The target is the tRNA threonylcarbamoyladenosine biosynthesis protein TsaE from Flavobacteriales.

Target sequence: MFFKYHLEEIKAAANYLDKNIQTSIVCFNGPMGSGKTTLISALCSKWNVKDLVSSPTFSIVNQYEILNKGSLFHFDFYRLNSIEEALDIGVEEYLDSGSICLIEWGERIKRLLPENINIVELILEENDFRTLKISHK

Starting minibinder sequence: GLEDAREYFLNYRDAALGKRYHVYIIVYRDGDGIVFIVFIQEGERLFSYPSRPANRDEFERFMREIAEDVSSSFLRFLYFFLFRIFKRLRRR

This is the structural model for those sequences.
Amino acid sequence: MFFKYHLEEIKAAANYLDKNIQTSIVCFNGPMGSGKTTLISALCSKWNVKDLVSSPTFSIVNQYEILNKGSLFHFDFYRLNSIEEALDIGVEEYLDSGSICLIEWGERIKRLLPENINIVELILEENDFRTLKISHK
Amino acid sequence: GLEDAREYFLNYRDAALGKRYHVYIIVYRDGDGIVFIVFIQEGERLFSYPSRPANRDEFERFMREIAEDVSSSFLRFLYFFLFRIFKRLRRR
Repeated sequence: MFFKYHLEEIKAAANYLDKNIQTSIVCFNGPMGSGKTTLISALCSKWNVKDLVSSPTFSIVNQYEILNKGSLFHFDFYRLNSIEEALDIGVEEYLDSGSICLIEWGERIKRLLPENINIVELILEENDFRTLKISHK
Repeated sequence: GLEDAREYFLNYRDAALGKRYHVYIIVYRDGDGIVFIVFIQEGERLFSYPSRPANRDEFERFMREIAEDVSSSFLRFLYFFLFRIFKRLRRR
């Protein structure tokens, strides 16, 4: 599944994701600057979770409480030094919890990722366009 | 030891309750204990909780100190995060 959008159309991209994501665990892949965090923030805004990632703080896990939906976890493994660090914080327990897990840099924990996840790939295009591709692992 | 120290940044938000915490954690093994240095920021308030629990009872006391200053929902999040680290590092 492919969706092309302009940076100004981030809400439309978030709507497309919300309608087409089928798993609670979603990995967002793409190079630095591709807009992964911005897209995640827009998606979370549709779920009434606001101002989620506006800081340059490189948190390994953020937890958000969503009314009538429980917890949402946002992981960013950019600074992960080893898979041992992910094991030490209990990443597998978050992934097995049934809660929504939105993951940036998930390839750094690829061995820990279960089957049955959505992968969202962001491809930078010219003139501030992005192409997002949704696949099912 | 300090050479094995790890740093974690966490954020917690509950928009319905108006609660927002930023957390910075330094953690390392020190003999039979685990050193935690936990900084919690809520707005302009900054709290600091250094501790070196060596067993479950000491870990629970550490969490009770934090509990006096934060919401219970955030405490559950932080407890889950720190306890997993505590359990795993003690077994190394």

All structures and outcomes here are computed rather than measured, with each effect resting on how a structure prediction model scores the interface.

The first candidate carries Leu10Lys, in the binder's first strand, and is predicted to bind more weakly than its parent, the starting design. Leu10 only grazes target Ser59, Ile60, Val61 and Asn62, yet with lysine the model cannot place the binder reliably. Such light contacts explain little, though a long, charged side chain may sit poorly beside hydrophobic Val61.

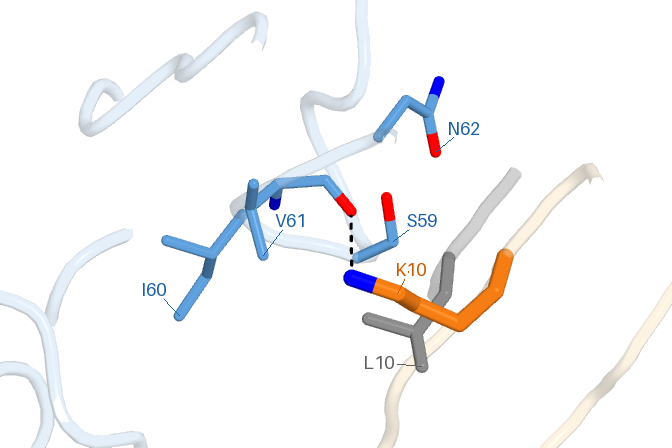
Leu10Lys is shown with target Ser59, Ile60, Val61 and Asn62, with the old side chain gray, the new one orange and target residues blue. Dashes in these pictures mark polar contacts in a single prediction; the discussion ignores those that don't recur across predictions.

Arg88Glu, in the binder's second helix, is disfavored by the calculation. The arginine forms salt bridges with target Glu84 and Asp88 and a hydrogen bond to the backbone of Leu87. Glutamate yields no dependable binding arrangement, probably because reversing the charge turns attraction to this acidic patch into repulsion.

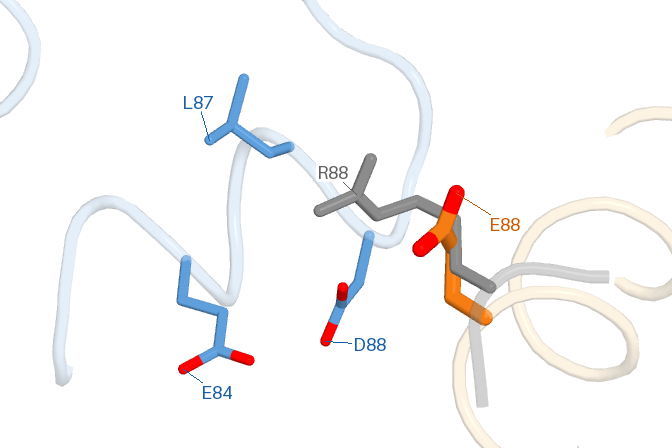
Arg88Glu is shown beside target Glu84, Leu87 and Asp88.

On the same helix, Phe77Tyr is inferior by the score. Phe77 rests against target Gln63 in the parent, whereas the tyrosine candidate has no well-defined docking. The two side chains differ only by a hydroxyl, which suggests that the site has trouble accepting extra bulk or polarity at the ring's tip.

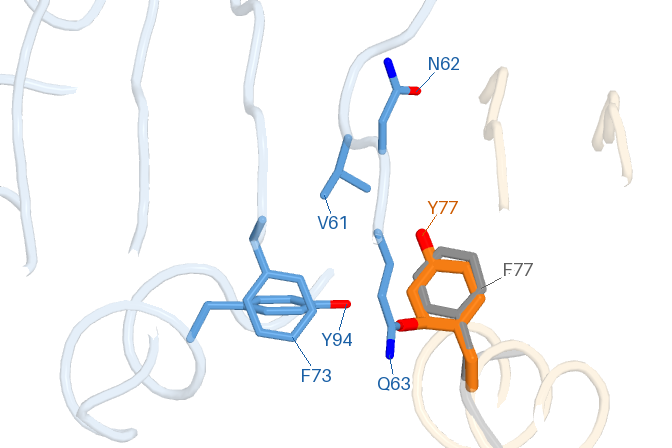
Phe77Tyr appears among target Val61, Asn62, Gln63, Phe73 and Tyr94.

Phe80Val, also in the second helix, leaves the score about the same. Neither side chain makes a lasting contact with the target in this setting, which may be why the size can change freely. Elsewhere, binder Phe77 gains contact with target Val61, and binder Asn11 loses a backbone hydrogen bond to target Asn62. The swap is not carried forward.

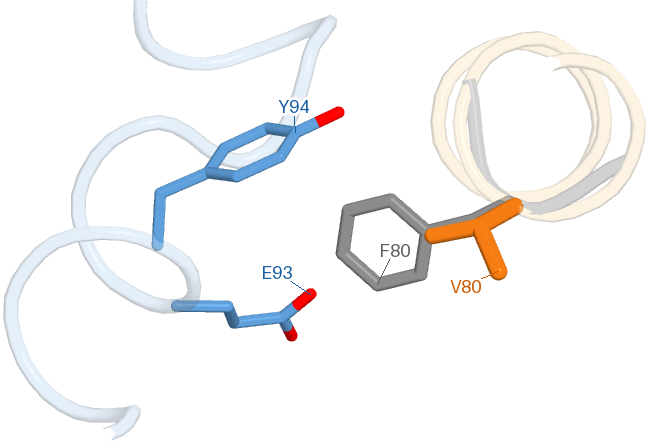
Phe80Val is drawn with target Glu93 and Tyr94.

The calculation disfavors Arg84Asp, one helical turn farther along. Arg84 lies against target Ile89 and Glu93 and forms a salt bridge with the latter. With aspartate, the binder's placement becomes uncertain. A likely cause is the arrival of a negative charge near a surface that already carries Asp88 and Glu93.

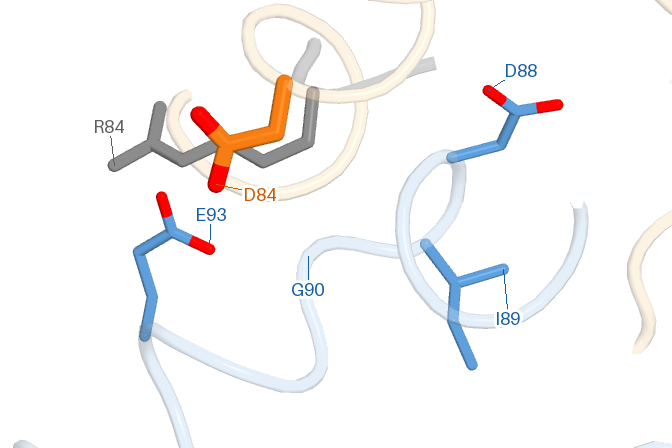
Arg84Asp is shown with target Asp88, Ile89, Gly90 and Glu93.

Back in the first strand, Phe9Ile is predicted to bind about as tightly as the parent. Both residues touch target Phe58 and Ser59 and make a main-chain hydrogen bond with Ile60. That bond needs no particular side chain, and isoleucine seems to supply enough hydrophobic surface to replace the ring. The parent keeps Phe9.

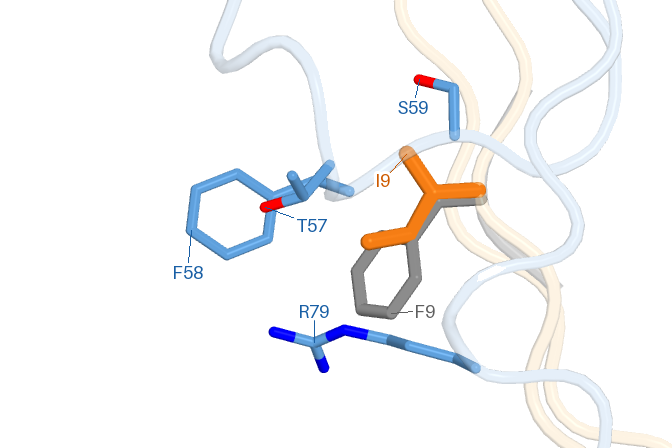
Phe9Ile appears alongside target Thr57, Phe58, Ser59 and Arg79.

Weaker binding is predicted for Phe77Leu in the second helix. The ring that meets target Gln63 gives way to a smaller, branched side chain, and the model finds no trustworthy arrangement for the complex. Since leucine is also nonpolar, hydrophobicity alone appears insufficient here; the size or flatness of the ring may matter too.

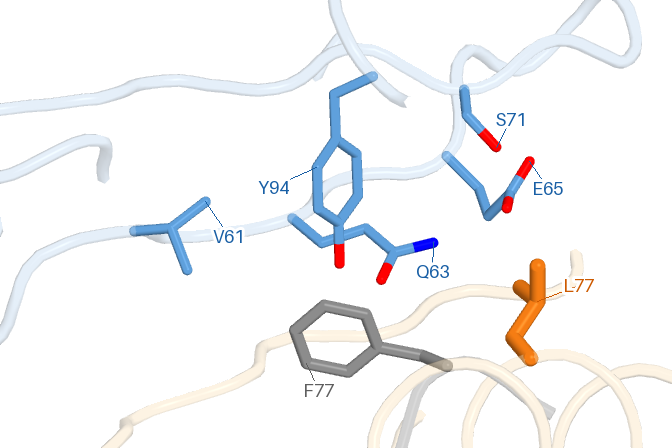
Phe77Leu is drawn with target Val61, Gln63, Glu65, Ser71 and Tyr94.

Tyr12Phe, in the first strand, is far superior by the score. The ring lies against target Gln63 and Glu65 with or without its hydroxyl. The new contacts arise elsewhere: binder Tyr8 hydrogen-bonds to target Glu85, and binder Phe77 reaches target Val61. Removing a polar group that has no partner on the target may let the strand settle better, although the local contacts do not explain so large a gain. This candidate becomes the parent.

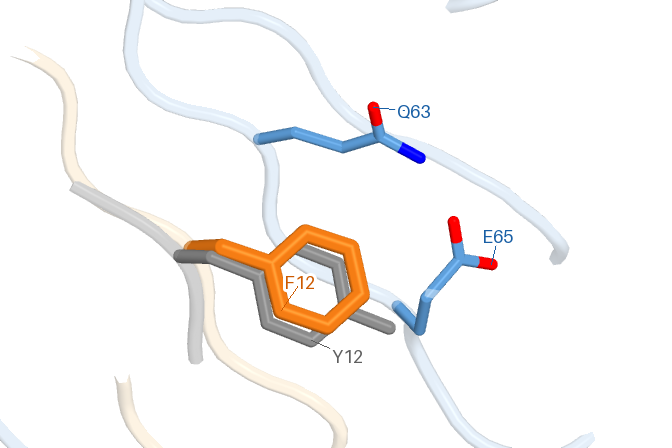
Tyr12Phe is shown against target Gln63 and Glu65.

On this new parent, the first-strand swap Tyr8Arg is strongly disfavored by the calculation. Tyr8 nestles against target Ile60, Glu85 and Ile89 while hydrogen-bonding to Glu85. Arginine could in principle pair with the glutamate, but no reliable complex emerges. The two isoleucines probably need a ring to cover them, a job that a flexible, charged chain does poorly.

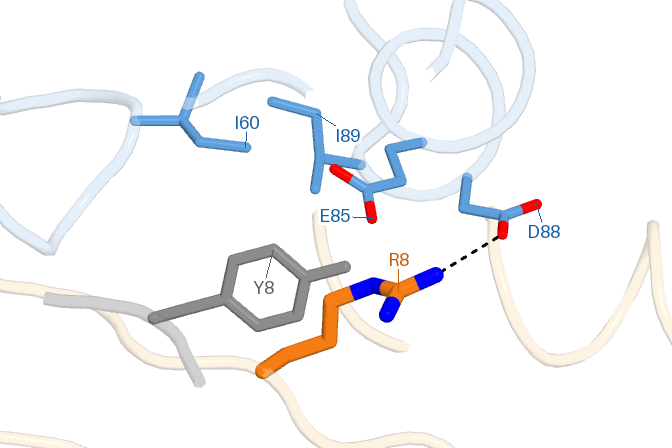
Tyr8Arg appears among target Ile60, Glu85, Asp88 and Ile89.

With Leu10Val, two residues along the strand, the binder is predicted to bind much more weakly. Valine touches target Val61 just as leucine does in this parent, but other contacts shift. Binder Tyr8 loses its hydrogen bond to target Glu85, Asn11 a backbone hydrogen bond to target Asn62, and Phe77 its contact with target Val61. New contacts from binder Arg6 and Arg84 do not compensate. Valine is shorter and branches closer to the backbone, so it may alter how the whole strand sits.

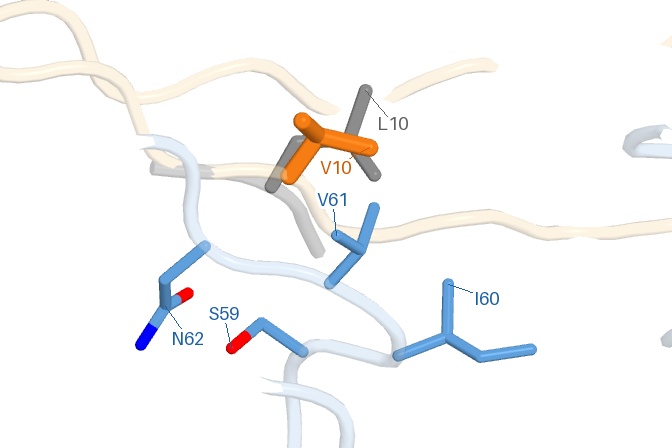
Leu10Val is shown beside target Ser59, Ile60, Val61 and Asn62.

The helix swap Phe77Leu, now made in the parent containing Phe12, is far inferior by the score. Here Phe77 spans target Val61 and Gln63, and leucine again leaves the docking unresolved. Seeing a loss in both backgrounds strengthens the inference that this site depends on the shape of the phenyl ring.

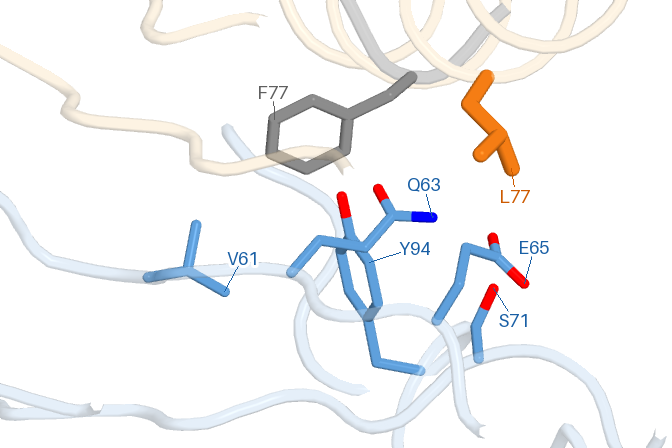
Phe77Leu appears with target Val61, Gln63, Glu65, Ser71 and Tyr94.

Arg84Asn, in the second helix, is predicted to bind more tightly. In the parent, arginine hydrogen-bonds to the backbone of target Leu87, touches Gly90 and pairs with Glu93. Asparagine simply fits against Ile89 and Gly90, and binder Arg88 also gives up its salt bridge to target Glu84. Salt bridges can be worth little when water competes for the charges, and a compact, neutral residue may suit this spot better. The contrast with similarly sized aspartate, though tested in an earlier parent, points to negative charge as that swap's problem. Asn84 is carried forward.

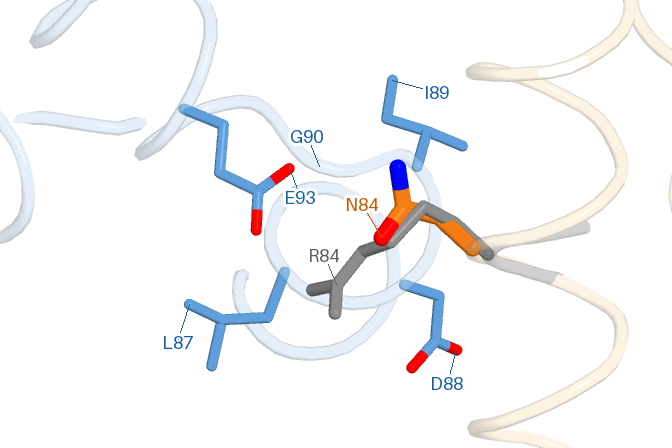
Arg84Asn is drawn with target Leu87, Asp88, Ile89, Gly90 and Glu93.

The candidate with Tyr8Phe in the first strand is inferior by the score. Phenylalanine preserves the packing against target Ile60, Glu85 and Ile89 but cannot hydrogen-bond to Glu85, and a new salt bridge from binder Arg6 to that glutamate does not make up the difference. Compare binder position 12, where the same chemical change helps: a tyrosine hydroxyl seems worth keeping when it has a partner.

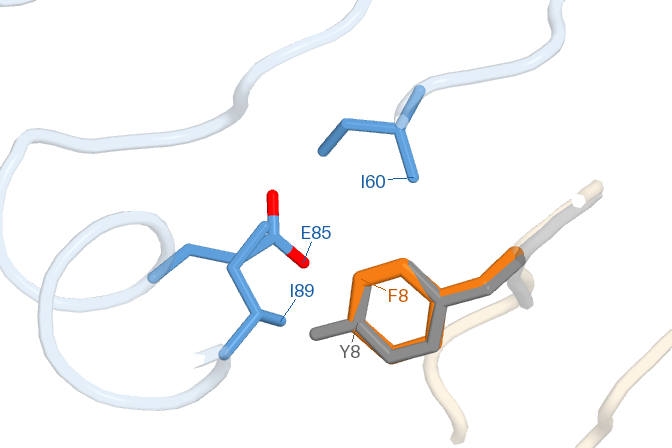
Tyr8Phe is shown against target Ile60, Glu85 and Ile89.

Arg13Ser, farther along the first strand, is favored by the calculation. Arginine leans on target Asp51 and Tyr64 and forms a salt bridge with Asp51. Serine gives up Tyr64 but still touches Asp51, now with a hydrogen bond, and the main-chain bonds to target Gln63 and Glu65 persist. A short polar side chain may engage the aspartate without the cost of immobilizing a long, flexible one. Ser13 joins the parent.

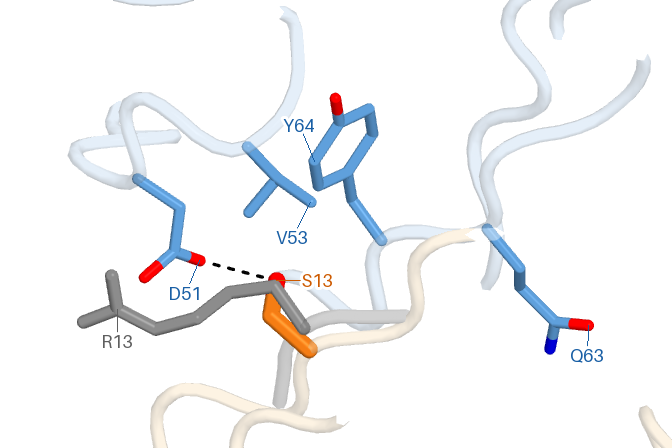
Arg13Ser appears beside target Asp51, Val53, Gln63 and Tyr64.

In the binder's second strand, His22Tyr scores level with the parent. Histidine rests on target Val53, which tyrosine only brushes. Binder Asn11 trades hydrogen bonds to target Ser59 and Asn62 for one to Tyr64, while binder Arg20 gains one to the backbone of target Asp51. These changes may roughly cancel, and His22 stays.

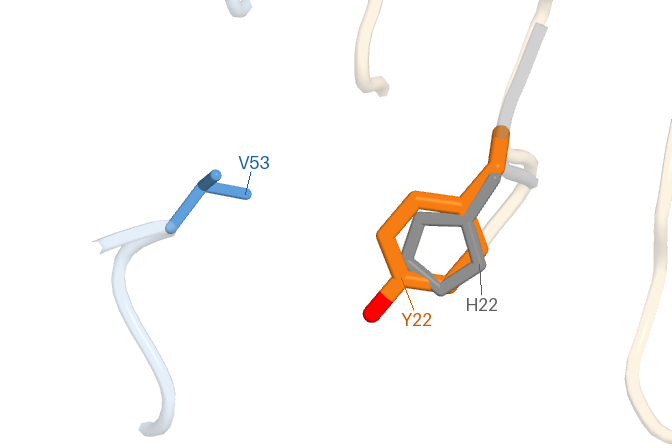
His22Tyr is drawn next to target Val53.

The calculation is essentially indifferent to Ala16Ser, in the loop after the first strand. Both small side chains merely skim target Leu67, and the added hydroxyl finds no partner on the target. The position appears peripheral, and the parent retains alanine.

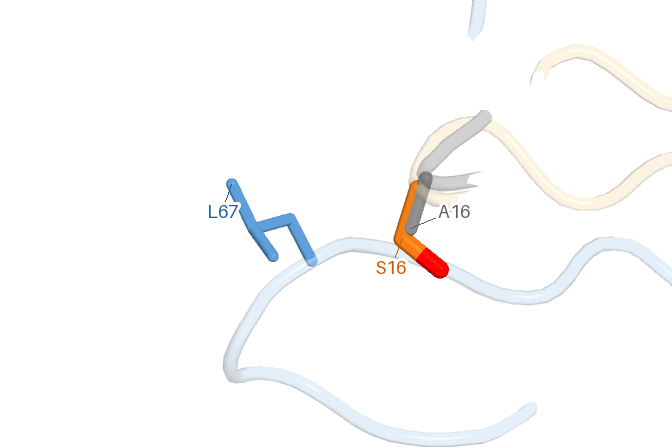
Ala16Ser is shown near target Leu67.

Phe77His, in the second helix, is predicted to bind far more weakly. Histidine keeps the contacts with target Val61 and Gln63, adds Phe73 and Tyr94, and hydrogen-bonds to Gln63 and Tyr94. Among the shifts elsewhere, however, binder Tyr8 leaves target Ile60, binder Asn11 loses its hydrogen bond to target Ser59, and binder Asp14 approaches the like charge of target Glu65. The polar ring may satisfy its own partners at the strand's expense, so richer local contacts need not mean a better interface.

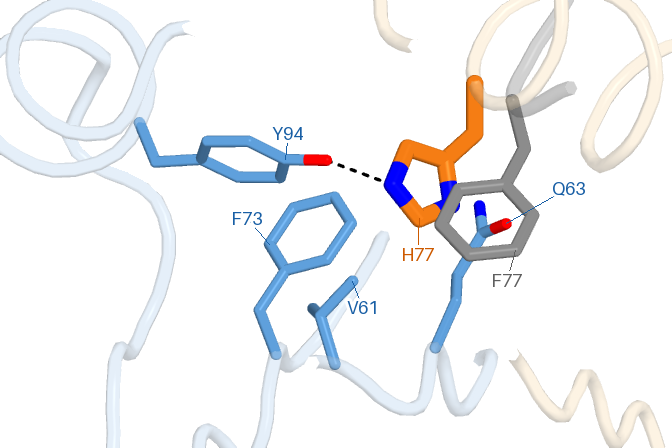
Phe77His appears among target Val61, Gln63, Phe73 and Tyr94.

Phe9Tyr, in the first strand, makes no appreciable difference to the score. The ring's contacts move from target Thr57 and Ser59 to Phe58 and Ser59, while the main-chain bond to Ile60 holds. Together with the isoleucine candidate, this suggests a position that accepts various bulky side chains. The parent is unchanged.

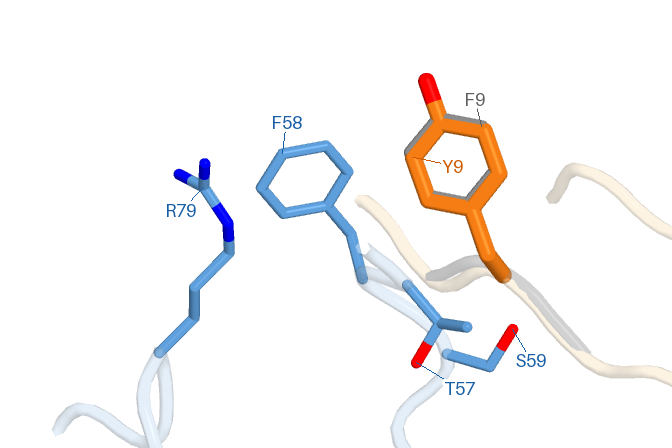
Phe9Tyr is drawn with target Thr57, Phe58, Ser59 and Arg79.

The best design overall carries Tyr12Phe+Arg13Ser+Arg84Asn. It is far superior to the starting design by the score, and its interface is modelled with confidence.

Final sequence: GLEDAREYFLNFSDAALGKRYHVYIIVYRDGDGIVFIVFIQEGERLFSYPSRPANRDEFERFMREIAEDVSSSFLRFLYFFLFNIFKRLRRR

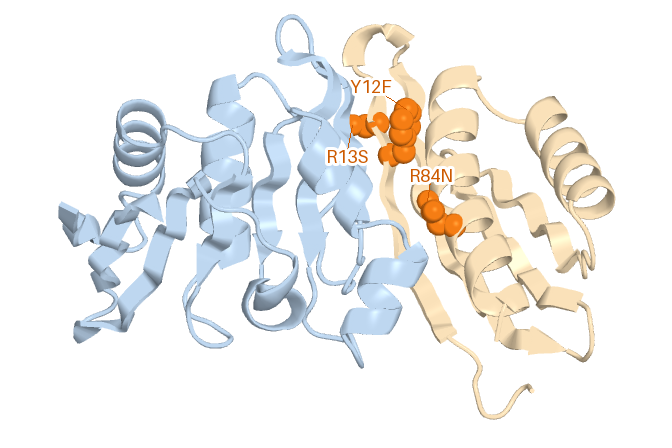
The whole final complex shows the target in pale blue and the binder in pale orange, with binder side chains Phe12, Ser13 and Asn84 as orange spheres.

Against this target, the predictions favor a binder whose first strand pairs with the backbone of target Ile60, Gln63 and Glu65. Along that strand, they prefer tyrosine at position 8 to cover target Ile60 and Ile89 and bond to Glu85, leucine at 10 against target Val61, a ring without a hydroxyl at 12, and a small hydrogen-bonding residue at 13 facing target Asp51. Binder positions 9, 16 and 22 tolerate the alternatives tried.

On the second helix, the predictions favor phenylalanine at 77, a compact, neutral residue such as asparagine at 84, and arginine at 88 facing target Asp88. Binder Phe81 and Ile85 add hydrophobic contact with target Ile89, though no swap tests them. The changes to avoid, by these calculations, are negative charge at binder positions 84 and 88, lysine or valine at 10, loss of the ring or hydroxyl at 8, and a polar ring or leucine at 77.